Engineer: The surface in question is a mostly helical patch, with adjoining loops, on a monooxygenase from Actinomycetes. The binder covering it is a nanobody, numbered sequentially rather than by an antibody scheme.

The target sequence is: MLGLTVRWSLADAADGVEDRLATYVAETSHARFTGMAGLRFKIWRMVRGEWFEGCYVFATDEARAEFERTFTEGADTSPGSQIIGSSPILIEACDIVAVAEGWDGFAATPRC

The starting nanobody is: EVQLVESGGGLVQAGGSLRLSCVASGITSDNFDMAWYRQPPGNERDWVATIAGSETFYADSVKGRFTVSRDNAKNTLYLQMNSLEPEDTATYYCWDWFYFIWGQGTLVTVSS

Modelled complex:
Amino acid sequence: MLGLTVRWSLADAADGVEDRLATYVAETSHARFTGMAGLRFKIWRMVRGEWFEGCYVFATDEARAEFERTFTEGADTSPGSQIIGSSPILIEACDIVAVAEGWDGFAATPRC
Amino acid sequence: EVQLVESGGGLVQAGGSLRLSCVASGITSDNFDMAWYRQPPGNERDWVATIAGSETFYADSVKGRFTVSRDNAKNTLYLQMNSLEPEDTATYYCWDWFYFIWGQGTLVTVSS
Repeated sequence: MLGLTVRWSLADAADGVEDRLATYVAETSHARFTGMAGLRFKIWRMVRGEWFEGCYVFATDEARAEFERTFTEGADTSPGSQIIGSSPILIEACDIVAVAEGWDGFAATPRC
Repeated sequence: EVQLVESGGGLVQAGGSLRLSCVASGITSDNFDMAWYRQPPGNERDWVATIAGSETFYADSVKGRFTVSRDNAKNTLYLQMNSLEPEDTATYYCWDWFYFIWGQGTLVTVSS
């Protein structure tokens, strides 16, 4: 399994948590995962007021398993959990059936 | 190779102050998430404080007494500990969320 999903609920999070998460991603988390060994890519996803999610695609099952094990051990105090004020509601390994790139490819995300 | 080295521990009287340092070496990013944990004698490791981007978070037992900060020029994480209590006696560790590594720890003993 090359995929990992980590999801938090935002239902009980303080007002403004979405912008705080976006700032944290732009200032810190994006650079941290850019160029990470064993990671093909990561997407941060959100539905405001509902959930925030990291979606990972790893190069090998071993890289996914090691990341998952280490993240899970400290999940309750991870940066995402501290900003949101609660632990992840889902940490799930999955198969990556396919990844496709359209003609526009991936666009660079802004860094602040 | 990435390493975290804690220092600044020692024996201090109750009500006293101490400043711990965690020097990070081999890190290639100016942006990283770090935390302080402590392990009291005969007990499990407890979370103390986190710096996540521009935000800081504290365990309830240390709020108002401890302050985490970072000096980017020295690549060093600090923990300023004021109004120390005997219950603060522990080995203090720094942790890095990007590299998933611990330091070796520094012992703090608070005498009554």

Analyst: Every structure and outcome here is predicted by computation, and none is measured in a laboratory. Each trial makes replacements in the reference, meaning the best binder so far.

Engineer: The first trial puts threonine in place of Phe98 and histidine in place of Phe100, both in CDR3. Phe98 rests against the target's Arg32 and Met36, and Phe100 against its Phe67 and Thr70. What happens?

Analyst: The pair scores above the starting design and becomes the reference. Both positions keep their neighbours. Thr98 adds a hydrogen bond to target Arg32 and contact with Phe33, while His100 hydrogen-bonds to target Thr70 and reaches Phe71. The binder's Asn31 and Tyr99 also gain hydrogen bonds with Arg32. These sites probably suit side chains that offer a polar group as well as packing.

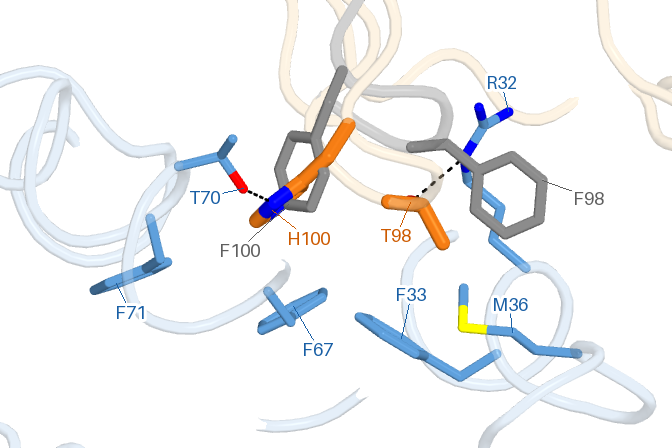
Threonine in place of Phe98 and histidine in place of Phe100, near target Arg32 and Thr70, with old side chains gray, new ones orange and target residues blue. These views use one predicted model apiece and draw its polar contacts as dashes; the text counts only contacts that most of the models share.

Engineer: What about lysine in place of Asp33 and serine in place of Trp97? Asp33, in CDR1, hydrogen-bonds to target Tyr24 and touches Arg32. Trp97, in CDR3, covers target Gly74, Thr77, Ser78 and Pro79.

Analyst: That scores far below the reference. No reliable docked arrangement emerges, so the new contacts are unknown. Lysine may be repelled by target Arg32, and serine cannot cover what a tryptophan ring does.

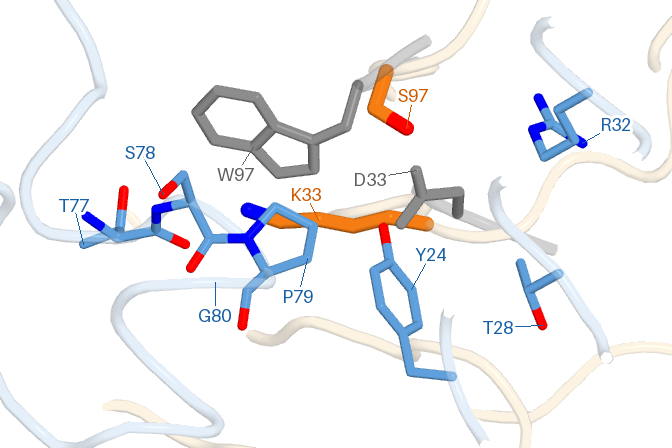
Lysine in place of Asp33 and serine in place of Trp97, overlaid on the earlier pose beside target Tyr24, Arg32 and Pro79.

Engineer: And tryptophan in place of Asp33, the partner of target Tyr24, with aspartate in place of Glu55? That CDR2 glutamate forms a salt bridge with target Arg20.

Analyst: This variant lands far below the reference, again without a dependable placement. Tryptophan might crowd the site, and the shorter aspartate might struggle to reach Arg20, but there are no contacts to check either idea against.

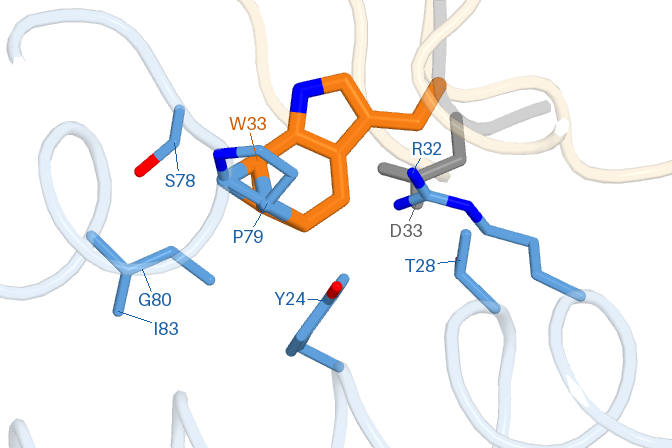
Tryptophan in place of Asp33, among target Tyr24, Thr28, Arg32 and Pro79.

Engineer: Next is alanine in place of Ile27, a CDR1 residue that grazes target Arg32, and isoleucine in place of Thr98, which hydrogen-bonds to Arg32 and touches target Phe33 and Met36.

Analyst: It scores far below the reference. Ala27 makes no lasting contact. Ile98 keeps the packing but loses the hydrogen bond, and the binder's Tyr99 loses its bond to the Arg32 backbone. Isoleucine branches as threonine does, so the missing hydroxyl is a plausible cause, though alanine could also unsettle CDR1.

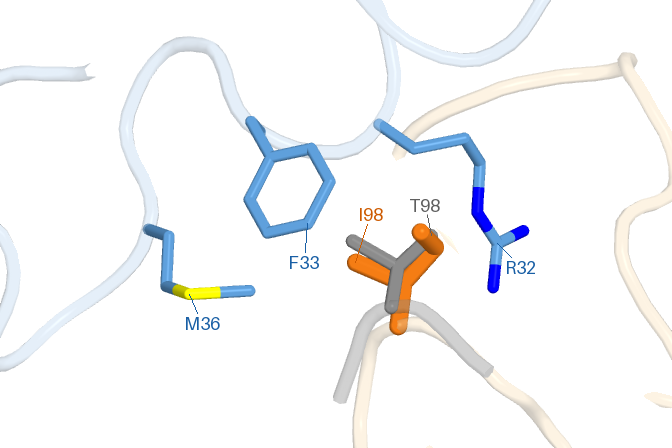
Isoleucine in place of Thr98, beside target Arg32, Phe33 and Met36.

Engineer: How does leucine in place of Ala52 fare with phenylalanine in place of His100? Ala52, in CDR2, sits against target Tyr24 and Pro79. His100 meets target Phe67, Thr70 and Phe71.

Analyst: The result is far below the reference. Leu52 touches target Pro79 and Ile83 but leaves Tyr24. Phe100 gives up the Thr70 hydrogen bond and the Phe71 contact, and the binder's Thr98 comes away from target Phe33 and Met36. Extra bulk at 52, lost polarity at 100, or both may be responsible.

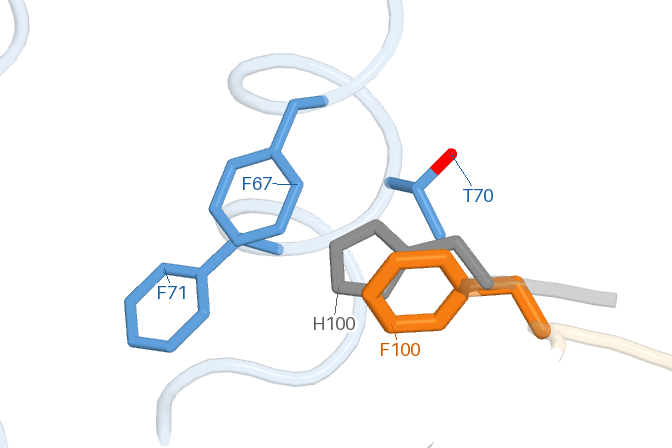
Phenylalanine in place of His100, with target Phe67, Thr70 and Phe71.

Engineer: Consider asparagine in place of Asp33, which meets target Tyr24 and Arg32, and leucine in place of Gly53, a CDR2 residue that brushes target Tyr24 and Thr28.

Analyst: Together they score far below the reference, and the binder cannot be placed with confidence. Asparagine keeps aspartate's shape without its charge, which may matter near Arg32. Leucine could equally be too large for the glycine's spot.

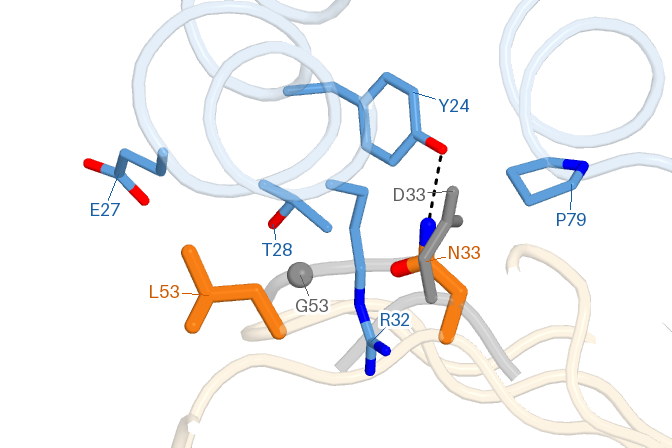
Asparagine in place of Asp33 and leucine in place of Gly53, near target Tyr24, Thr28 and Arg32.

Engineer: What of arginine in place of Asn31 and aspartate in place of Ser54? Asn31, in CDR1, touches target Thr28, hydrogen-bonds to the backbone of Glu27, and bonds through its own backbone to Arg32. Ser54, in CDR2, has no regular partner.

Analyst: This scores above the reference, and both replacements carry forward. Arg31 keeps those interactions and also lies against target Glu27, which may explain the gain. Asp54 brings a negative charge near that same glutamate, normally a drawback, so its contacts suggest no benefit.

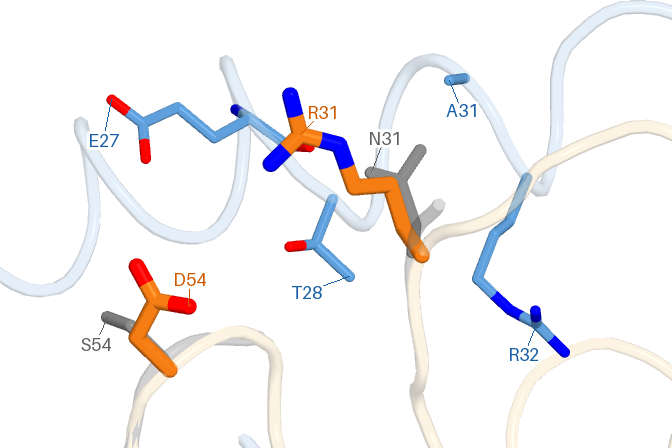
Arginine in place of Asn31 and aspartate in place of Ser54, near target Glu27, Thr28 and Arg32.

Engineer: Now take asparagine in place of Ser29 and serine in place of Asp96. Ser29, in CDR1, leans on target Arg32, and Asp96, in CDR3, forms a salt bridge with it.

Analyst: The design falls far below the reference. Asn29 only skims target Ala31 and Arg32, Ser96 holds no steady contact, and the binder's Arg31 and Asp33 lose their hold on Arg32. The salt bridge probably helps position that arginine for its other partners.

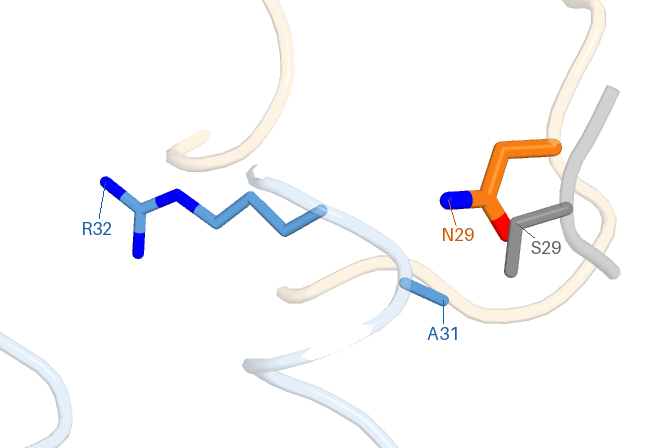
Asparagine in place of Ser29, beside target Ala31 and Arg32.

Engineer: What follows from threonine in place of Arg31 and leucine in place of Thr50? Arg31 engages target Glu27, Thr28 and Arg32, while Thr50, in CDR2, just reaches target Thr77 and Pro79.

Analyst: Scoring above the reference, this design takes over that role. Thr31 leaves Glu27 but keeps Thr28 and the backbone bond to Arg32, adding packing and a side-chain hydrogen bond there. Leu50 settles against target Pro79 and Gln82. The binder's Trp97 gains target Phe71, while its Ala52 leaves Pro79. Either the closer engagement of Arg32 or the new nonpolar packing could account for the gain.

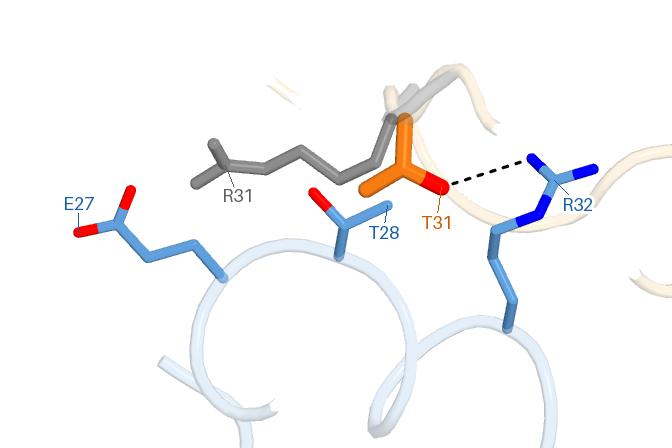
Threonine in place of Arg31, with target Glu27, Thr28 and Arg32.

Engineer: How about tyrosine in place of Ile27, which lightly touches target Arg32, and lysine in place of Asp96, its salt-bridge partner?

Analyst: They put the design far below the reference. Neither new side chain stays in contact with the target, and the binder's Thr31 loses its hydrogen bonds to Arg32. Its Trp97 and His100 pick up bonds to that arginine, but these apparently cannot make up for reversing the charge at 96.

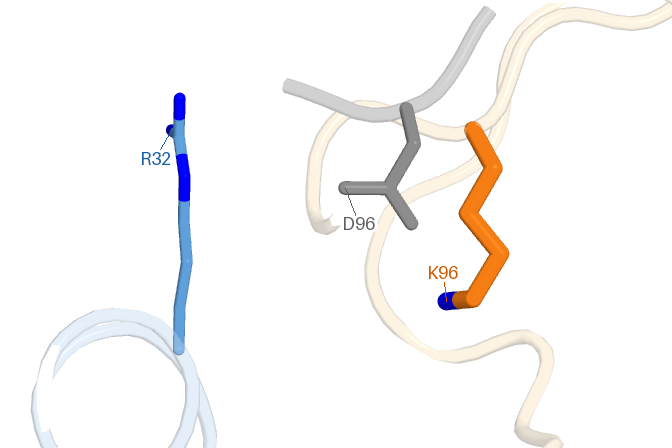
Lysine in place of Asp96, with target Arg32.

Engineer: Another trial has lysine in place of Ala52, which touches target Tyr24, and glycine in place of Phe57, whose ring extends from CDR2 onto target Gln82 and Ile83.

Analyst: It comes out far below the reference, with no trustworthy pose. A long, charged side chain may not fit where alanine sits, and glycine removes the ring altogether while possibly loosening the backbone.

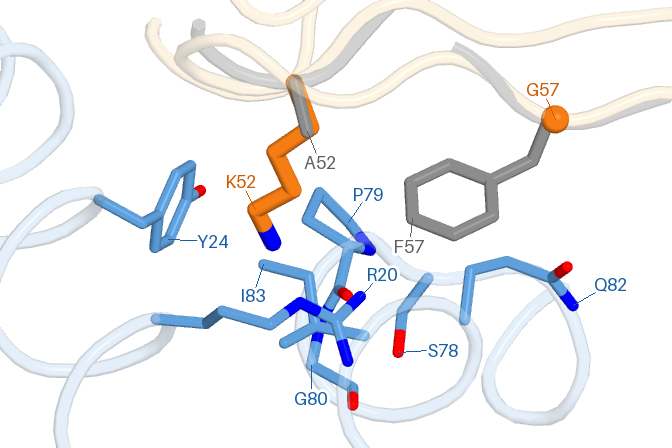
Lysine in place of Ala52 and glycine in place of Phe57, overlaid on the earlier pose near target Tyr24, Gln82 and Ile83.

Engineer: And asparagine in place of Thr31 with phenylalanine in place of His100? Thr31 hydrogen-bonds to target Arg32, and His100 to target Thr70.

Analyst: That pair scores below the reference. Asn31 merely brushes target Glu27 and Thr28, and Phe100 again lacks the Thr70 bond and the Phe71 contact. The salt bridge to Arg32 shifts from the binder's Asp96 to its Asp33. The lost hydrogen bonds are a likely cause, though their shares cannot be separated.

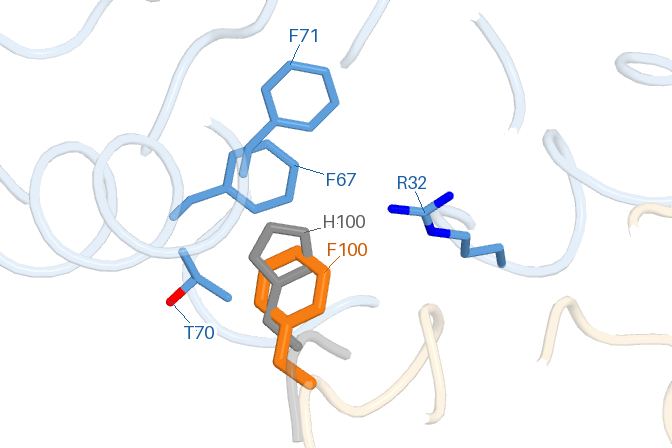
Phenylalanine in place of His100, among target Arg32, Phe67, Thr70 and Phe71.

Engineer: What happens with tryptophan in place of Gly53, which skims target Tyr24 and Thr28, and arginine in place of Asp96, which pairs with target Arg32?

Analyst: The variant sits far below the reference, and its position on the target is unresolved. Arginine would set like charges together, and tryptophan may collide with the helix carrying Tyr24.

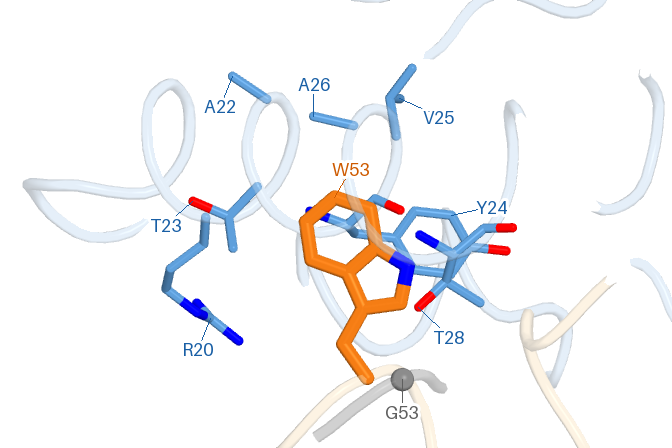
Tryptophan in place of Gly53, overlaid on the earlier pose by target Arg20, Tyr24 and Thr28.

Engineer: Next come asparagine in place of Ser29 and phenylalanine in place of Tyr99. Ser29 now only grazes target Ala31 and Arg32. Tyr99, in CDR3, rests on target Met36 and hydrogen-bonds to the Arg32 backbone.

Analyst: This scores about level with the reference, which stays unchanged. Asn29 makes the same faint contacts, and Phe99 keeps Met36 without the hydrogen bond. That suggests the tyrosine's hydroxyl contributes little.

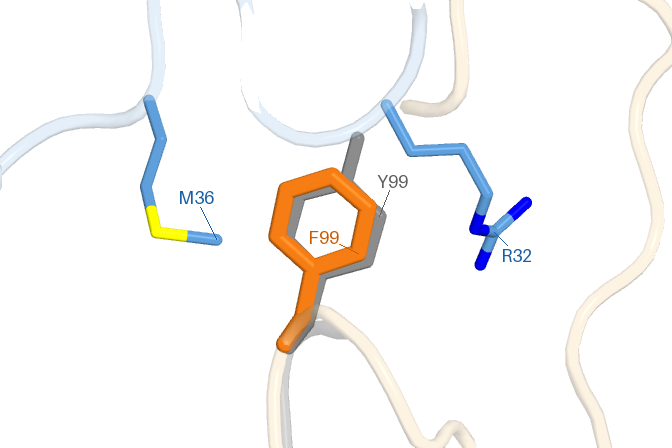
Phenylalanine in place of Tyr99, beside target Arg32 and Met36.

Engineer: What about leucine in place of Phe57 and isoleucine in place of Tyr99? The first ring covers target Gln82 and Ile83, and the second lies on target Met36.

Analyst: The design drops far below the reference. Leu57 keeps Gln82 but loses Ile83, Ile99 finds no stable contact, and the binder's Thr31 loses its bonds to target Arg32. Branched side chains seem to lack the reach and flat face that the rings supply.

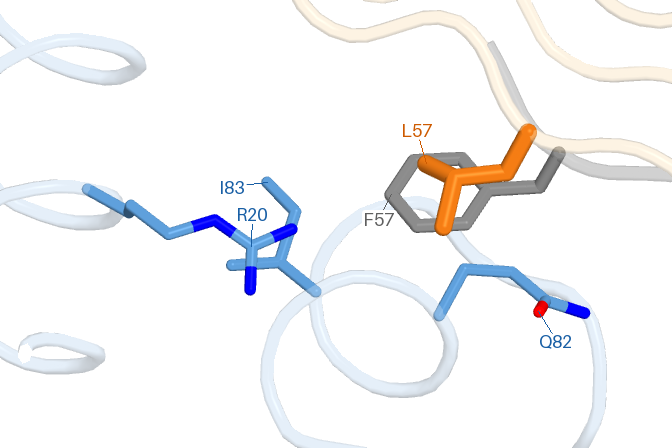
Leucine in place of Phe57, with target Arg20, Gln82 and Ile83.

Engineer: And phenylalanine in place of both Leu50 and Thr98? Leu50 touches target Pro79 and Gln82, while Thr98 touches target Phe33 and hydrogen-bonds to Arg32.

Analyst: It scores far below the reference. Phe50 keeps the same neighbours, and Phe98 reaches target Met36 but loses the hydrogen bond. The binder's Trp47 and Trp95 come away from target Thr77 and Thr70, respectively. This again suggests a role for the hydroxyl at 98, though the larger rings may also displace nearby residues.

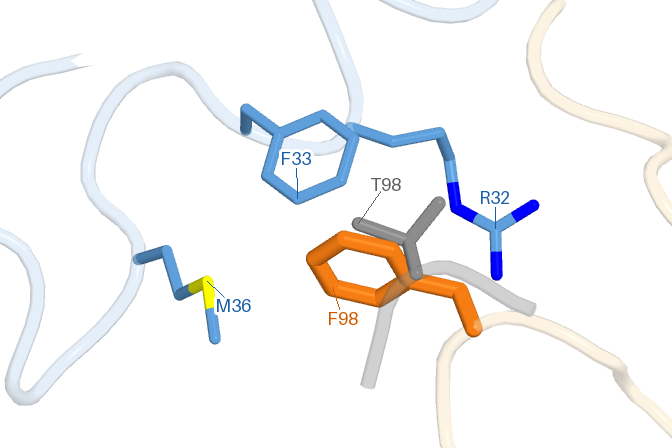
Phenylalanine in place of Thr98, beside target Arg32, Phe33 and Met36.

Engineer: Which design is best overall?

Analyst: The one from the ninth trial, carrying Thr31, Leu50, Asp54, Thr98 and His100. It scores far above the start, and its interface is predicted with confidence.

Its sequence is: EVQLVESGGGLVQAGGSLRLSCVASGITSDTFDMAWYRQPPGNERDWVALIAGDETFYADSVKGRFTVSRDNAKNTLYLQMNSLEPEDTATYYCWDWTYHIWGQGTLVTVSS

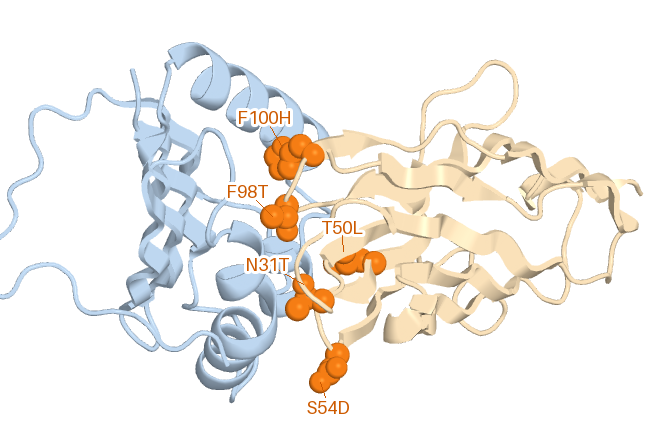
The whole final complex, with the target pale blue, the binder pale orange and the side chains that differ from the start as orange spheres.

Engineer: So what does this target want from a binder?

Analyst: Replacements come in pairs throughout, so lessons about single positions are inferences. The predictions favor polar partners around target Arg32: aspartate at binder position 96 and threonines at 31 and 98. They also favor aspartate at 33 facing target Tyr24, and histidine at 100, which offers target Thr70 a hydrogen bond while packing against Phe67 and Phe71.

Around these they favor broad nonpolar cover, with binder Trp97 and Leu50 over target Pro79, Phe57 on target Ile83, and an aromatic ring at 99 on target Met36. Binder Glu55 supplies a salt bridge to target Arg20. The binder's Tyr37, Trp47 and Trp95 also make contact but are never varied.

The predictions argue against removing or reversing the negative charge at binder positions 33 and 96, adding bulk at 52 and 53, giving up the rings at 57, 97 and 99, and using purely nonpolar side chains at 98 and 100.